Side-chain requirements of a nanobody against a Helicobacter rodentium MerR family regulator

The starting design is a nanobody that sits against a largely helical face of its target, a MerR family transcriptional regulator from Helicobacter rodentium. All structures and binding effects described here come from computation, not from measurement.

Target sequence, possibly a single domain: MTYTILEAEHKSGIPSRKIRFWLDKGLFPNIYKDKNGVRLFNQKDIDWLCWINLYRELGMSIKELKYYKDLCEKGDDTLRERLKIIQAQKKKNLAQLAKAQENIAM

Starting nanobody: QVQLQESGGGLVQPGGSLRLSCAASGSSVEDNIVGWYRQAPGKQREPVAISSPAGMILYAEPVKGRFTISRDNAQNKVYLQMNSLKPEDTAVYYCWLLNIATIRSSWGQGTQVTVSS

In silico complex, binder last:
Amino acid sequence: MTYTILEAEHKSGIPSRKIRFWLDKGLFPNIYKDKNGVRLFNQKDIDWLCWINLYRELGMSIKELKYYKDLCEKGDDTLRERLKIIQAQKKKNLAQLAKAQENIAM
Amino acid sequence: QVQLQESGGGLVQPGGSLRLSCAASGSSVEDNIVGWYRQAPGKQREPVAISSPAGMILYAEPVKGRFTISRDNAQNKVYLQMNSLKPEDTAVYYCWLLNIATIRSSWGQGTQVTVSS
Repeated sequence: MTYTILEAEHKSGIPSRKIRFWLDKGLFPNIYKDKNGVRLFNQKDIDWLCWINLYRELGMSIKELKYYKDLCEKGDDTLRERLKIIQAQKKKNLAQLAKAQENIAM
Repeated sequence: QVQLQESGGGLVQPGGSLRLSCAASGSSVEDNIVGWYRQAPGKQREPVAISSPAGMILYAEPVKGRFTISRDNAQNKVYLQMNSLKPEDTAVYYCWLLNIATIRSSWGQGTQVTVSS
């Protein structure tokens, strides 16, 4: 099952302009294109869209997102490295929350 | 194998409340993105509420202020508290888990919520 960019917007809740920005930044290097060059999303692409949206909001850069995706494409041998990246990002976000709470309490 | 089992659906009058529960096995709620989707008759399945392990929560606009997603990491469960229910909330509600490391989604079988007089 494949989806247009507008269908991907509906399924993910992410505006199509944001999806197009990420396409243009190369976050979907293996996306299927039909004979007319139209990009079509499968369910794995929708899952990746949701992942990007959350981790962009948590502060991951485009470069970091590309690196994570590259690790995913290499298969299970990179799982430990991927978990380290996720754990490092979580630690960073919790530290930012703690600092923000301290500043408000002052 | 990831398995998600929803419960708590039913028939309720407009303005009423329901609490949906999702029991997960084969994957950790604490470590992954979890959420709820819904599908009304003749419509595409759409996101309702999504929760990240880092504490970010996203709600669909029609449910903001009425629905609350929460986690019980010790029991490996996800909840959806639905208040001020409207007839347009009538749908099959699906528990959803996105494995953060593999970027693979898993779905429950769904629980029916019907809001009617």

Residues are numbered sequentially along each chain, without an antibody numbering scheme. In the binder's CDR3, Ile100 lies against target Trp51, Tyr55 and Ile86, and Ile103 against Asp47, Trp48, Trp51, Tyr68 and Cys72. Binder Leu98 meets target Asp47 and Trp51, while binder Ser105 hydrogen-bonds to that aspartate. CDR1 and CDR2 gather around target Leu54, and the framework reaches target His10 and Ser12. Each mutant is made from, and compared with, the best design so far, called the incumbent. All edits are to the binder.

Given p.Leu98Arg and p.Ile100Lys, the model would expect greatly diminished binding. No reliable pose emerges. Both original side chains rest on target Trp51, and long, charged replacements probably suit this hydrophobic surface poorly.

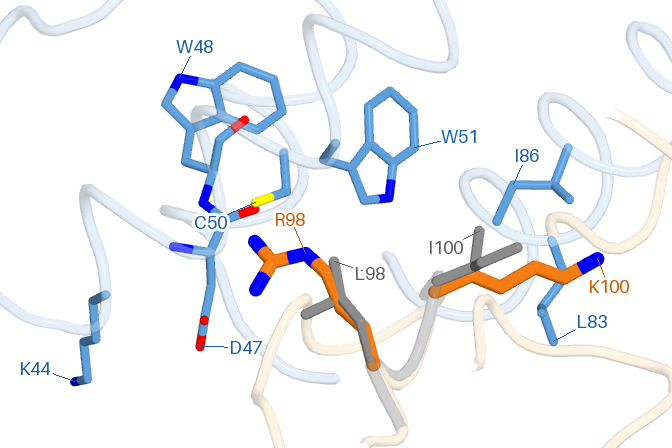
The p.Leu98Arg and p.Ile100Lys mutant is laid onto the earlier pose near target Asp47, Trp51 and Ile86, with old side chains gray, new ones orange and target residues blue. These views use one predicted model apiece and draw its polar contacts as dashes; a bond that most other predictions lack is treated as absent in the text.

When p.Leu98Arg and p.Ser105Asn are introduced together, predicted binding declines steeply. Again the binder cannot be placed with confidence. Arginine might have paired with target Asp47, but any such benefit seems outweighed by disturbing the leucine's packing, the serine's hydrogen bonds, or both.

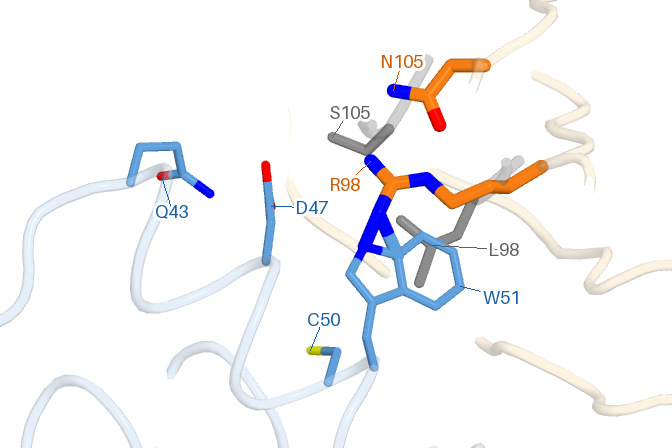
The edits p.Leu98Arg and p.Ser105Asn appear with target Gln43, Asp47, Cys50 and Trp51.

Introduced into the binder, p.Leu58Asn and p.Asn99Glu give an improved predicted affinity. CDR2 position 58 gives up its packing on target Leu54 and only grazes Asn53, while position 99 has no stable contact before or after. Binder Met56 also loses target Leu58, so the contacts do not explain the gain. This mutant becomes the incumbent.

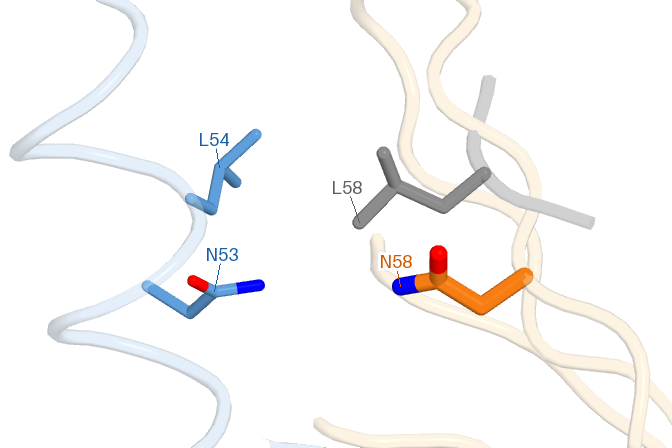
The edit p.Leu58Asn is shown beside target Asn53 and Leu54.

It would seem that p.Pro53Gln and p.Ile100Met leave predicted affinity far lower. Methionine retains the isoleucine's contacts, and glutamine, unlike the proline, hydrogen-bonds to target Tyr55 and rests on Lys90. The loss is therefore not evident from the contacts, although exchanging constrained residues for flexible ones may carry a cost.

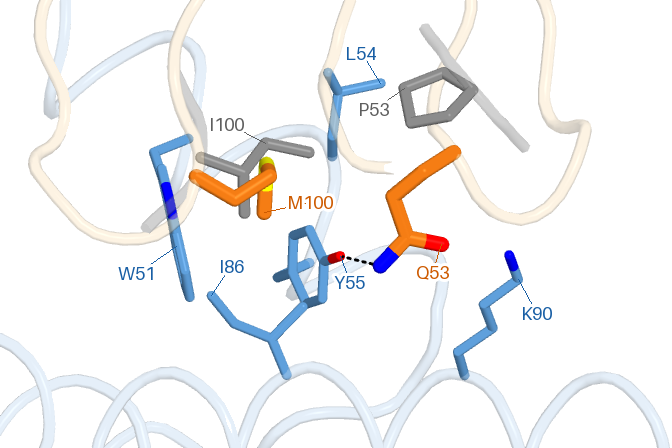
The edits p.Pro53Gln and p.Ile100Met appear with target Trp51, Tyr55, Ile86 and Lys90.

Given p.Ile100Asp and p.Ile103Gly, the model would expect much weaker binding, and it finds no dependable pose. One edit puts a negative charge among hydrophobic target residues, and the other removes the side chain spanning target Trp48, Trp51 and Tyr68. Either could plausibly unseat CDR3.

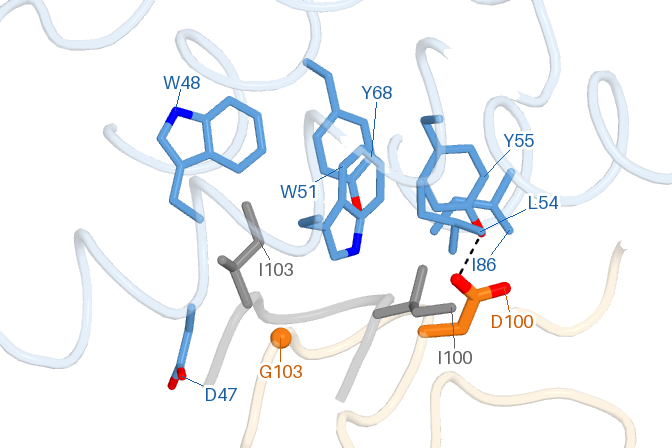
The edits p.Ile100Asp and p.Ile103Gly are drawn among target Trp48, Trp51, Tyr55 and Tyr68.

When p.Leu98Val and p.Ser105Phe enter the incumbent, predicted binding falls sharply, with no trustworthy pose. Both positions previously met target Asp47. Valine has a shorter reach than leucine, and bulky phenylalanine lacks the hydroxyl that lets serine bond to a carboxylate.

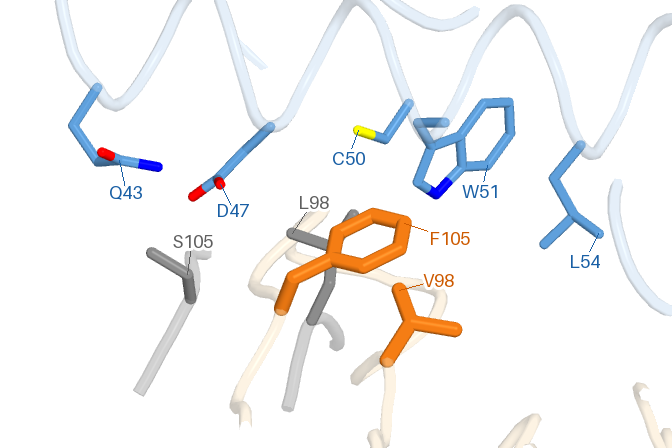
The edits p.Leu98Val and p.Ser105Phe are shown near target Gln43, Asp47 and Trp51.

Introduced together, p.Leu98Tyr and p.Ile103Leu give a severely compromised predicted affinity. The binder's placement is uncertain here too. Tyrosine may be too large beside target Asp47, and leucine's different branching may fit poorly against target Trp48 and Trp51, but the effects cannot be separated.

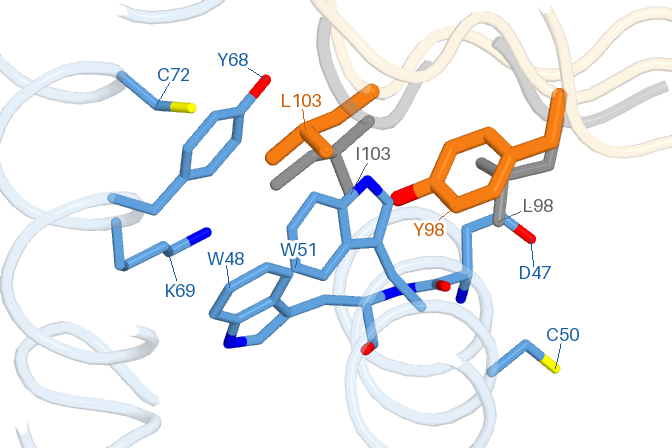
The edits p.Leu98Tyr and p.Ile103Leu appear with target Asp47, Trp48, Trp51 and Tyr68.

It would seem that p.Ile100Leu and p.Thr102Ser leave predicted affinity about where it was. Leucine preserves the packing on target Trp51, Tyr55 and Ile86 and the backbone hydrogen bonds to Trp51 and Tyr68. Serine, like threonine, merely brushes target Arg82. Position 100 appears to accept another branched aliphatic residue, but the incumbent stays.

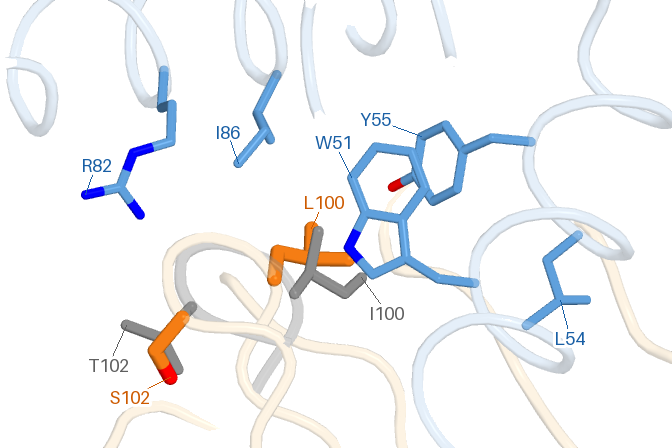
The edits p.Ile100Leu and p.Thr102Ser are drawn with target Trp51, Tyr55, Arg82 and Ile86.

Given p.Met56Leu and p.Thr102Asn, the model would expect improved binding. In CDR2, position 56 shifts from target Leu54 and Glu57 to Glu57 and Leu58. In CDR3, asparagine turns a glancing contact with target Arg82 into a hydrogen bond, which suits its amide oxygen. Binder Asn58 also bonds to target Glu57, and binder Ala54 reaches target Asn93. Either edit may contribute, and both are carried forward.

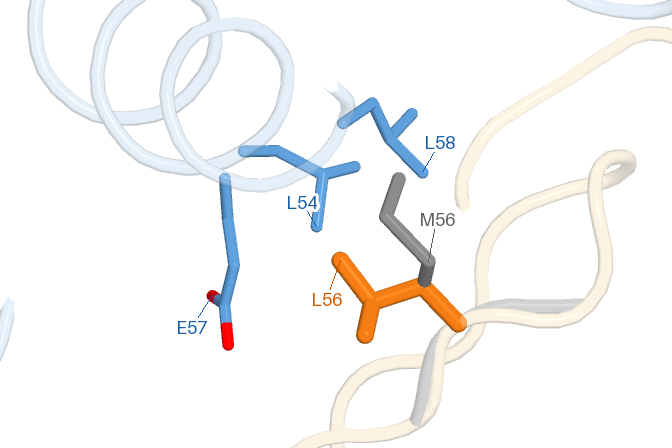
The edit p.Met56Leu is shown by target Leu54, Glu57 and Leu58, with the old binder laid onto the new pose.

When p.Ile33Val and p.Ile103Thr are introduced, predicted binding declines greatly. The shorter CDR1 residue scarcely reaches target Leu54, and threonine keeps target Trp48 and Trp51 but loses Asp47, Tyr68 and Cys72. The newly gained CDR2 contacts also disappear. Reduced hydrophobic coverage is a likely cause.

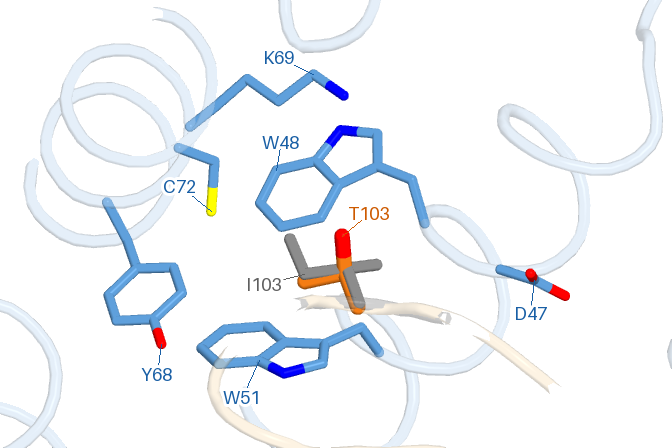
The edit p.Ile103Thr appears among target Trp48, Trp51, Tyr68 and Cys72.

Introduced into the binder, p.Ile100Arg and p.Ile103Phe give a far poorer predicted affinity. Arginine keeps the backbone hydrogen bonds but no longer packs against target Trp51 or Tyr55. Phenylalanine retains the aromatic neighbours of position 103 but loses target Asp47, and binder Asn102 releases target Arg82. Backbone bonding alone seems insufficient when the side chains fit badly.

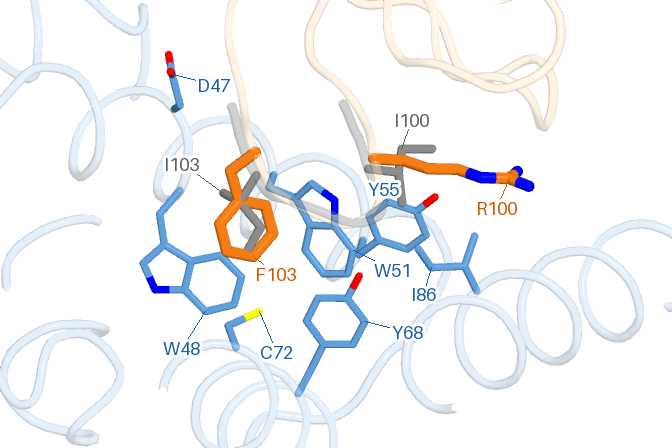
The edits p.Ile100Arg and p.Ile103Phe are shown with target Trp48, Trp51, Tyr55 and Ile86.

It would seem that p.Val34Met and p.Ser52Gly leave predicted affinity higher. CDR1 position 34 makes no lasting target contact in either form, and position 52 only trades a light touch on target Leu58 for one on Leu54. However, binder Pro53 now settles on target Leu54 and Tyr55, and framework Gln44 gains a backbone hydrogen bond to target His10. Glycine may let CDR2 sit closer, though methionine could act indirectly. This mutant becomes the incumbent.

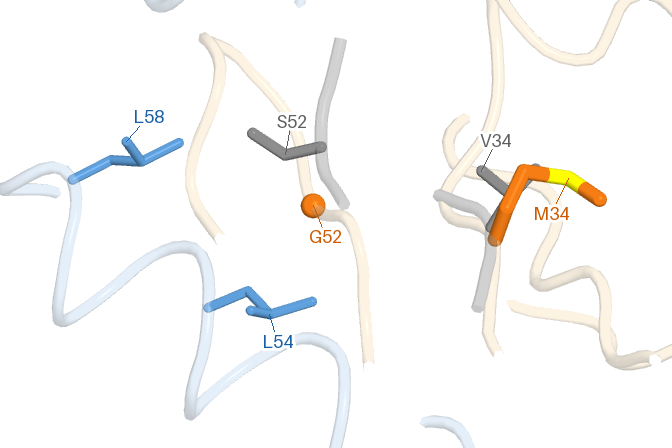
The edits p.Val34Met and p.Ser52Gly appear with target Leu54 and Leu58.

Given p.Gly52Ala and p.Ile100Phe, the model would expect diminished binding. Phenylalanine reaches target Leu83 but gives up Tyr55 and the backbone bond to Trp51. Alanine barely meets the target, and the contacts just gained by binder Pro53 and Gln44 vanish. A new salt bridge from binder Glu30 to target Lys90 apparently fails to offset the added bulk.

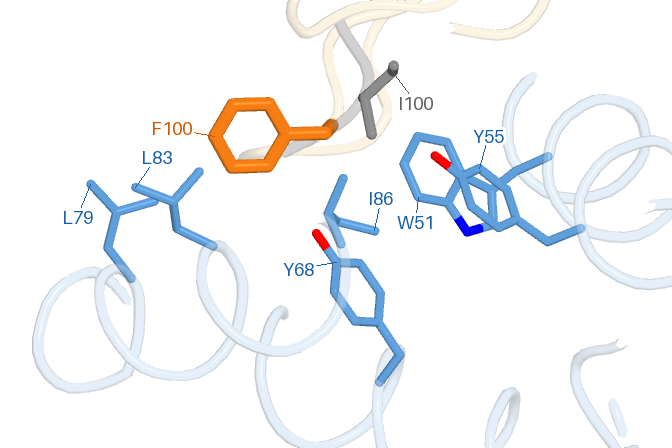
The edit p.Ile100Phe is drawn among target Trp51, Tyr55, Leu83 and Ile86.

When p.Ala101Leu and p.Asn102Leu are introduced, predicted binding holds roughly steady. Binder Leu101 adds packing on target Arg82 and Leu83 but loses a backbone bond to Tyr68. Position 102 exchanges its bond to target Arg82 for a backbone bond to Lys44. Gains and losses may cancel, and the incumbent is retained.

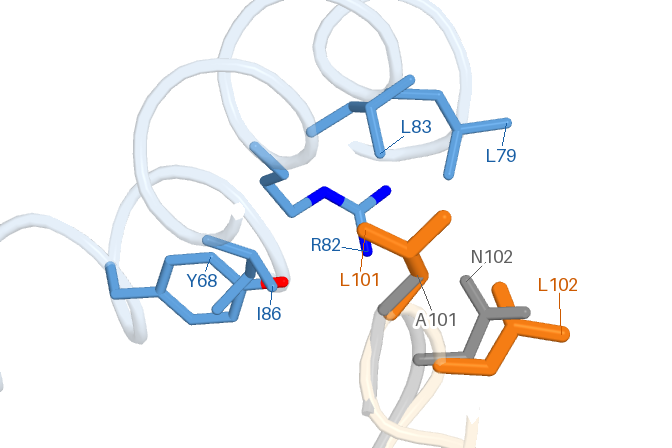
The edits p.Ala101Leu and p.Asn102Leu appear near target Tyr68, Arg82 and Leu83.

Introduced together, p.Ile103Val and p.Arg104His give a predicted affinity that is largely conserved. Valine loses target Tyr68 and Cys72, but keeps Asp47, Trp48 and Trp51 and adds a backbone bond to Lys44. Histidine, like arginine, only skims the target. Valine resembles threonine in shape, so its tolerance suggests that a nonpolar, beta-branched residue matters here, although the accompanying edits differ. Neither edit is kept.

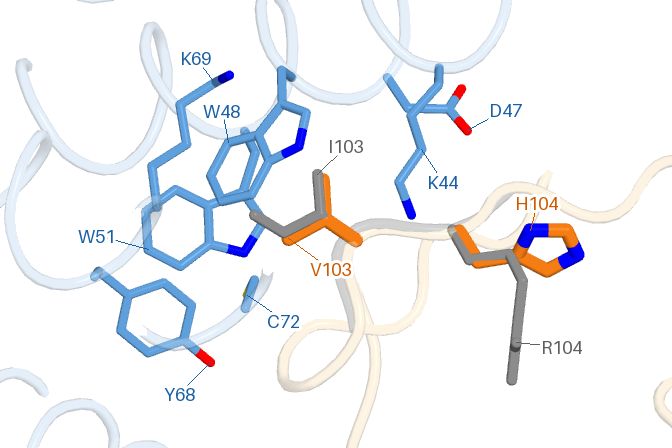
The edits p.Ile103Val and p.Arg104His are shown with target Lys44, Asp47, Trp48 and Trp51.

It would seem that p.Gly52Trp and p.Trp96Val leave predicted affinity much lower. The new tryptophan lies on target Leu54 and Leu58, but binder Pro53 loses target Tyr55 and Leu58, as though pushed away. In CDR3, valine also forfeits the old tryptophan's contact with target Cys50.

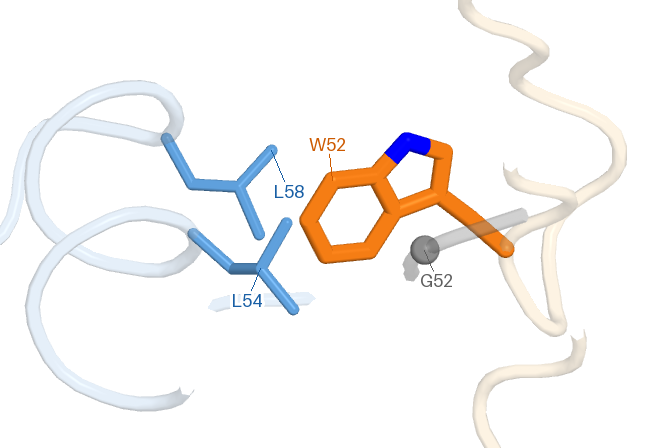
The edit p.Gly52Trp is drawn beside target Leu54 and Leu58.

Given p.Gly52Pro and p.Leu56Ile, the model would expect weaker binding. Proline, like glycine, hardly touches target Leu54, while isoleucine loses the leucine's hold on target Leu54, Glu57 and Leu58. The framework shifts from target His10 and Ser12 to Lys11. A stiffer loop or altered branching may have displaced CDR2.

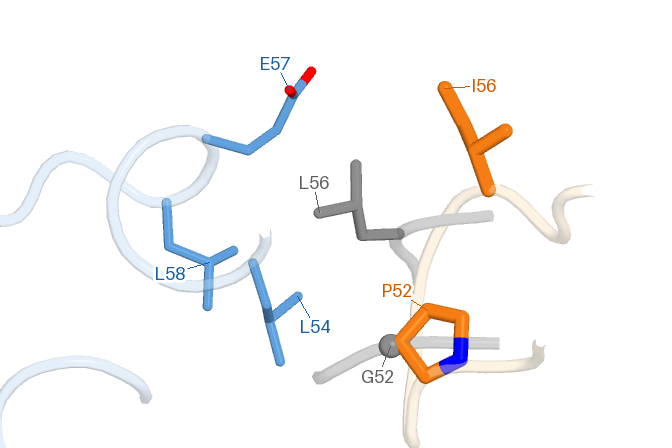
The edits p.Gly52Pro and p.Leu56Ile appear with target Leu54, Glu57 and Leu58.

The best design overall carries p.Val34Met, p.Ser52Gly, p.Met56Leu, p.Leu58Asn, p.Asn99Glu and p.Thr102Asn. It has a confidently modelled interface and is predicted to bind far better than the start.

Final nanobody: QVQLQESGGGLVQPGGSLRLSCAASGSSVEDNIMGWYRQAPGKQREPVAISGPAGLINYAEPVKGRFTISRDNAQNKVYLQMNSLKPEDTAVYYCWLLEIANIRSSWGQGTQVTVSS

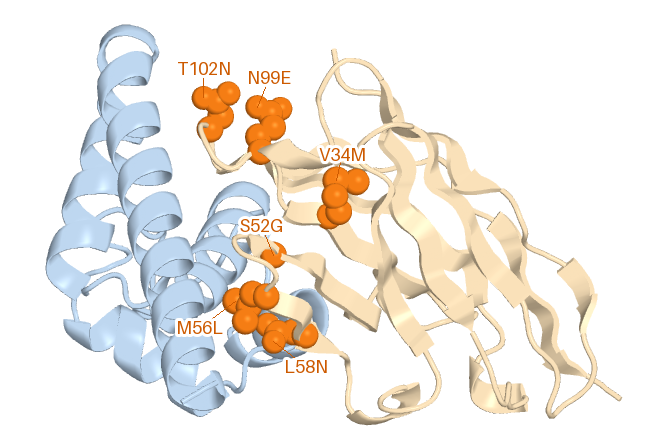
The whole final complex is shown with the target pale blue, the binder pale orange and side chains differing from the start as orange spheres.

Because edits came in pairs, preferences at single positions remain inferences. The predictions favor a CDR3 that covers the hydrophobic surface around target Trp51, with isoleucine or leucine at binder position 100 and isoleucine or valine at 103. They also favor retaining binder Leu98 and Ser105 beside target Asp47, and Trp96 against target Cys50. Binder positions 101, 102 and 104 appear more permissive, with asparagine at 102 offering a hydrogen bond to target Arg82.

Around target Leu54 and Leu58, the predictions favor binder Ile33, Pro53 and Leu56, with glycine at 52 leaving room for close packing. They disfavor charge at binder positions 98 and 100, aromatic bulk at 98, 100, 103 and 105, glycine or threonine at 103, and larger residues at 52. Extra contacts elsewhere do not reliably make up for disturbing this fit.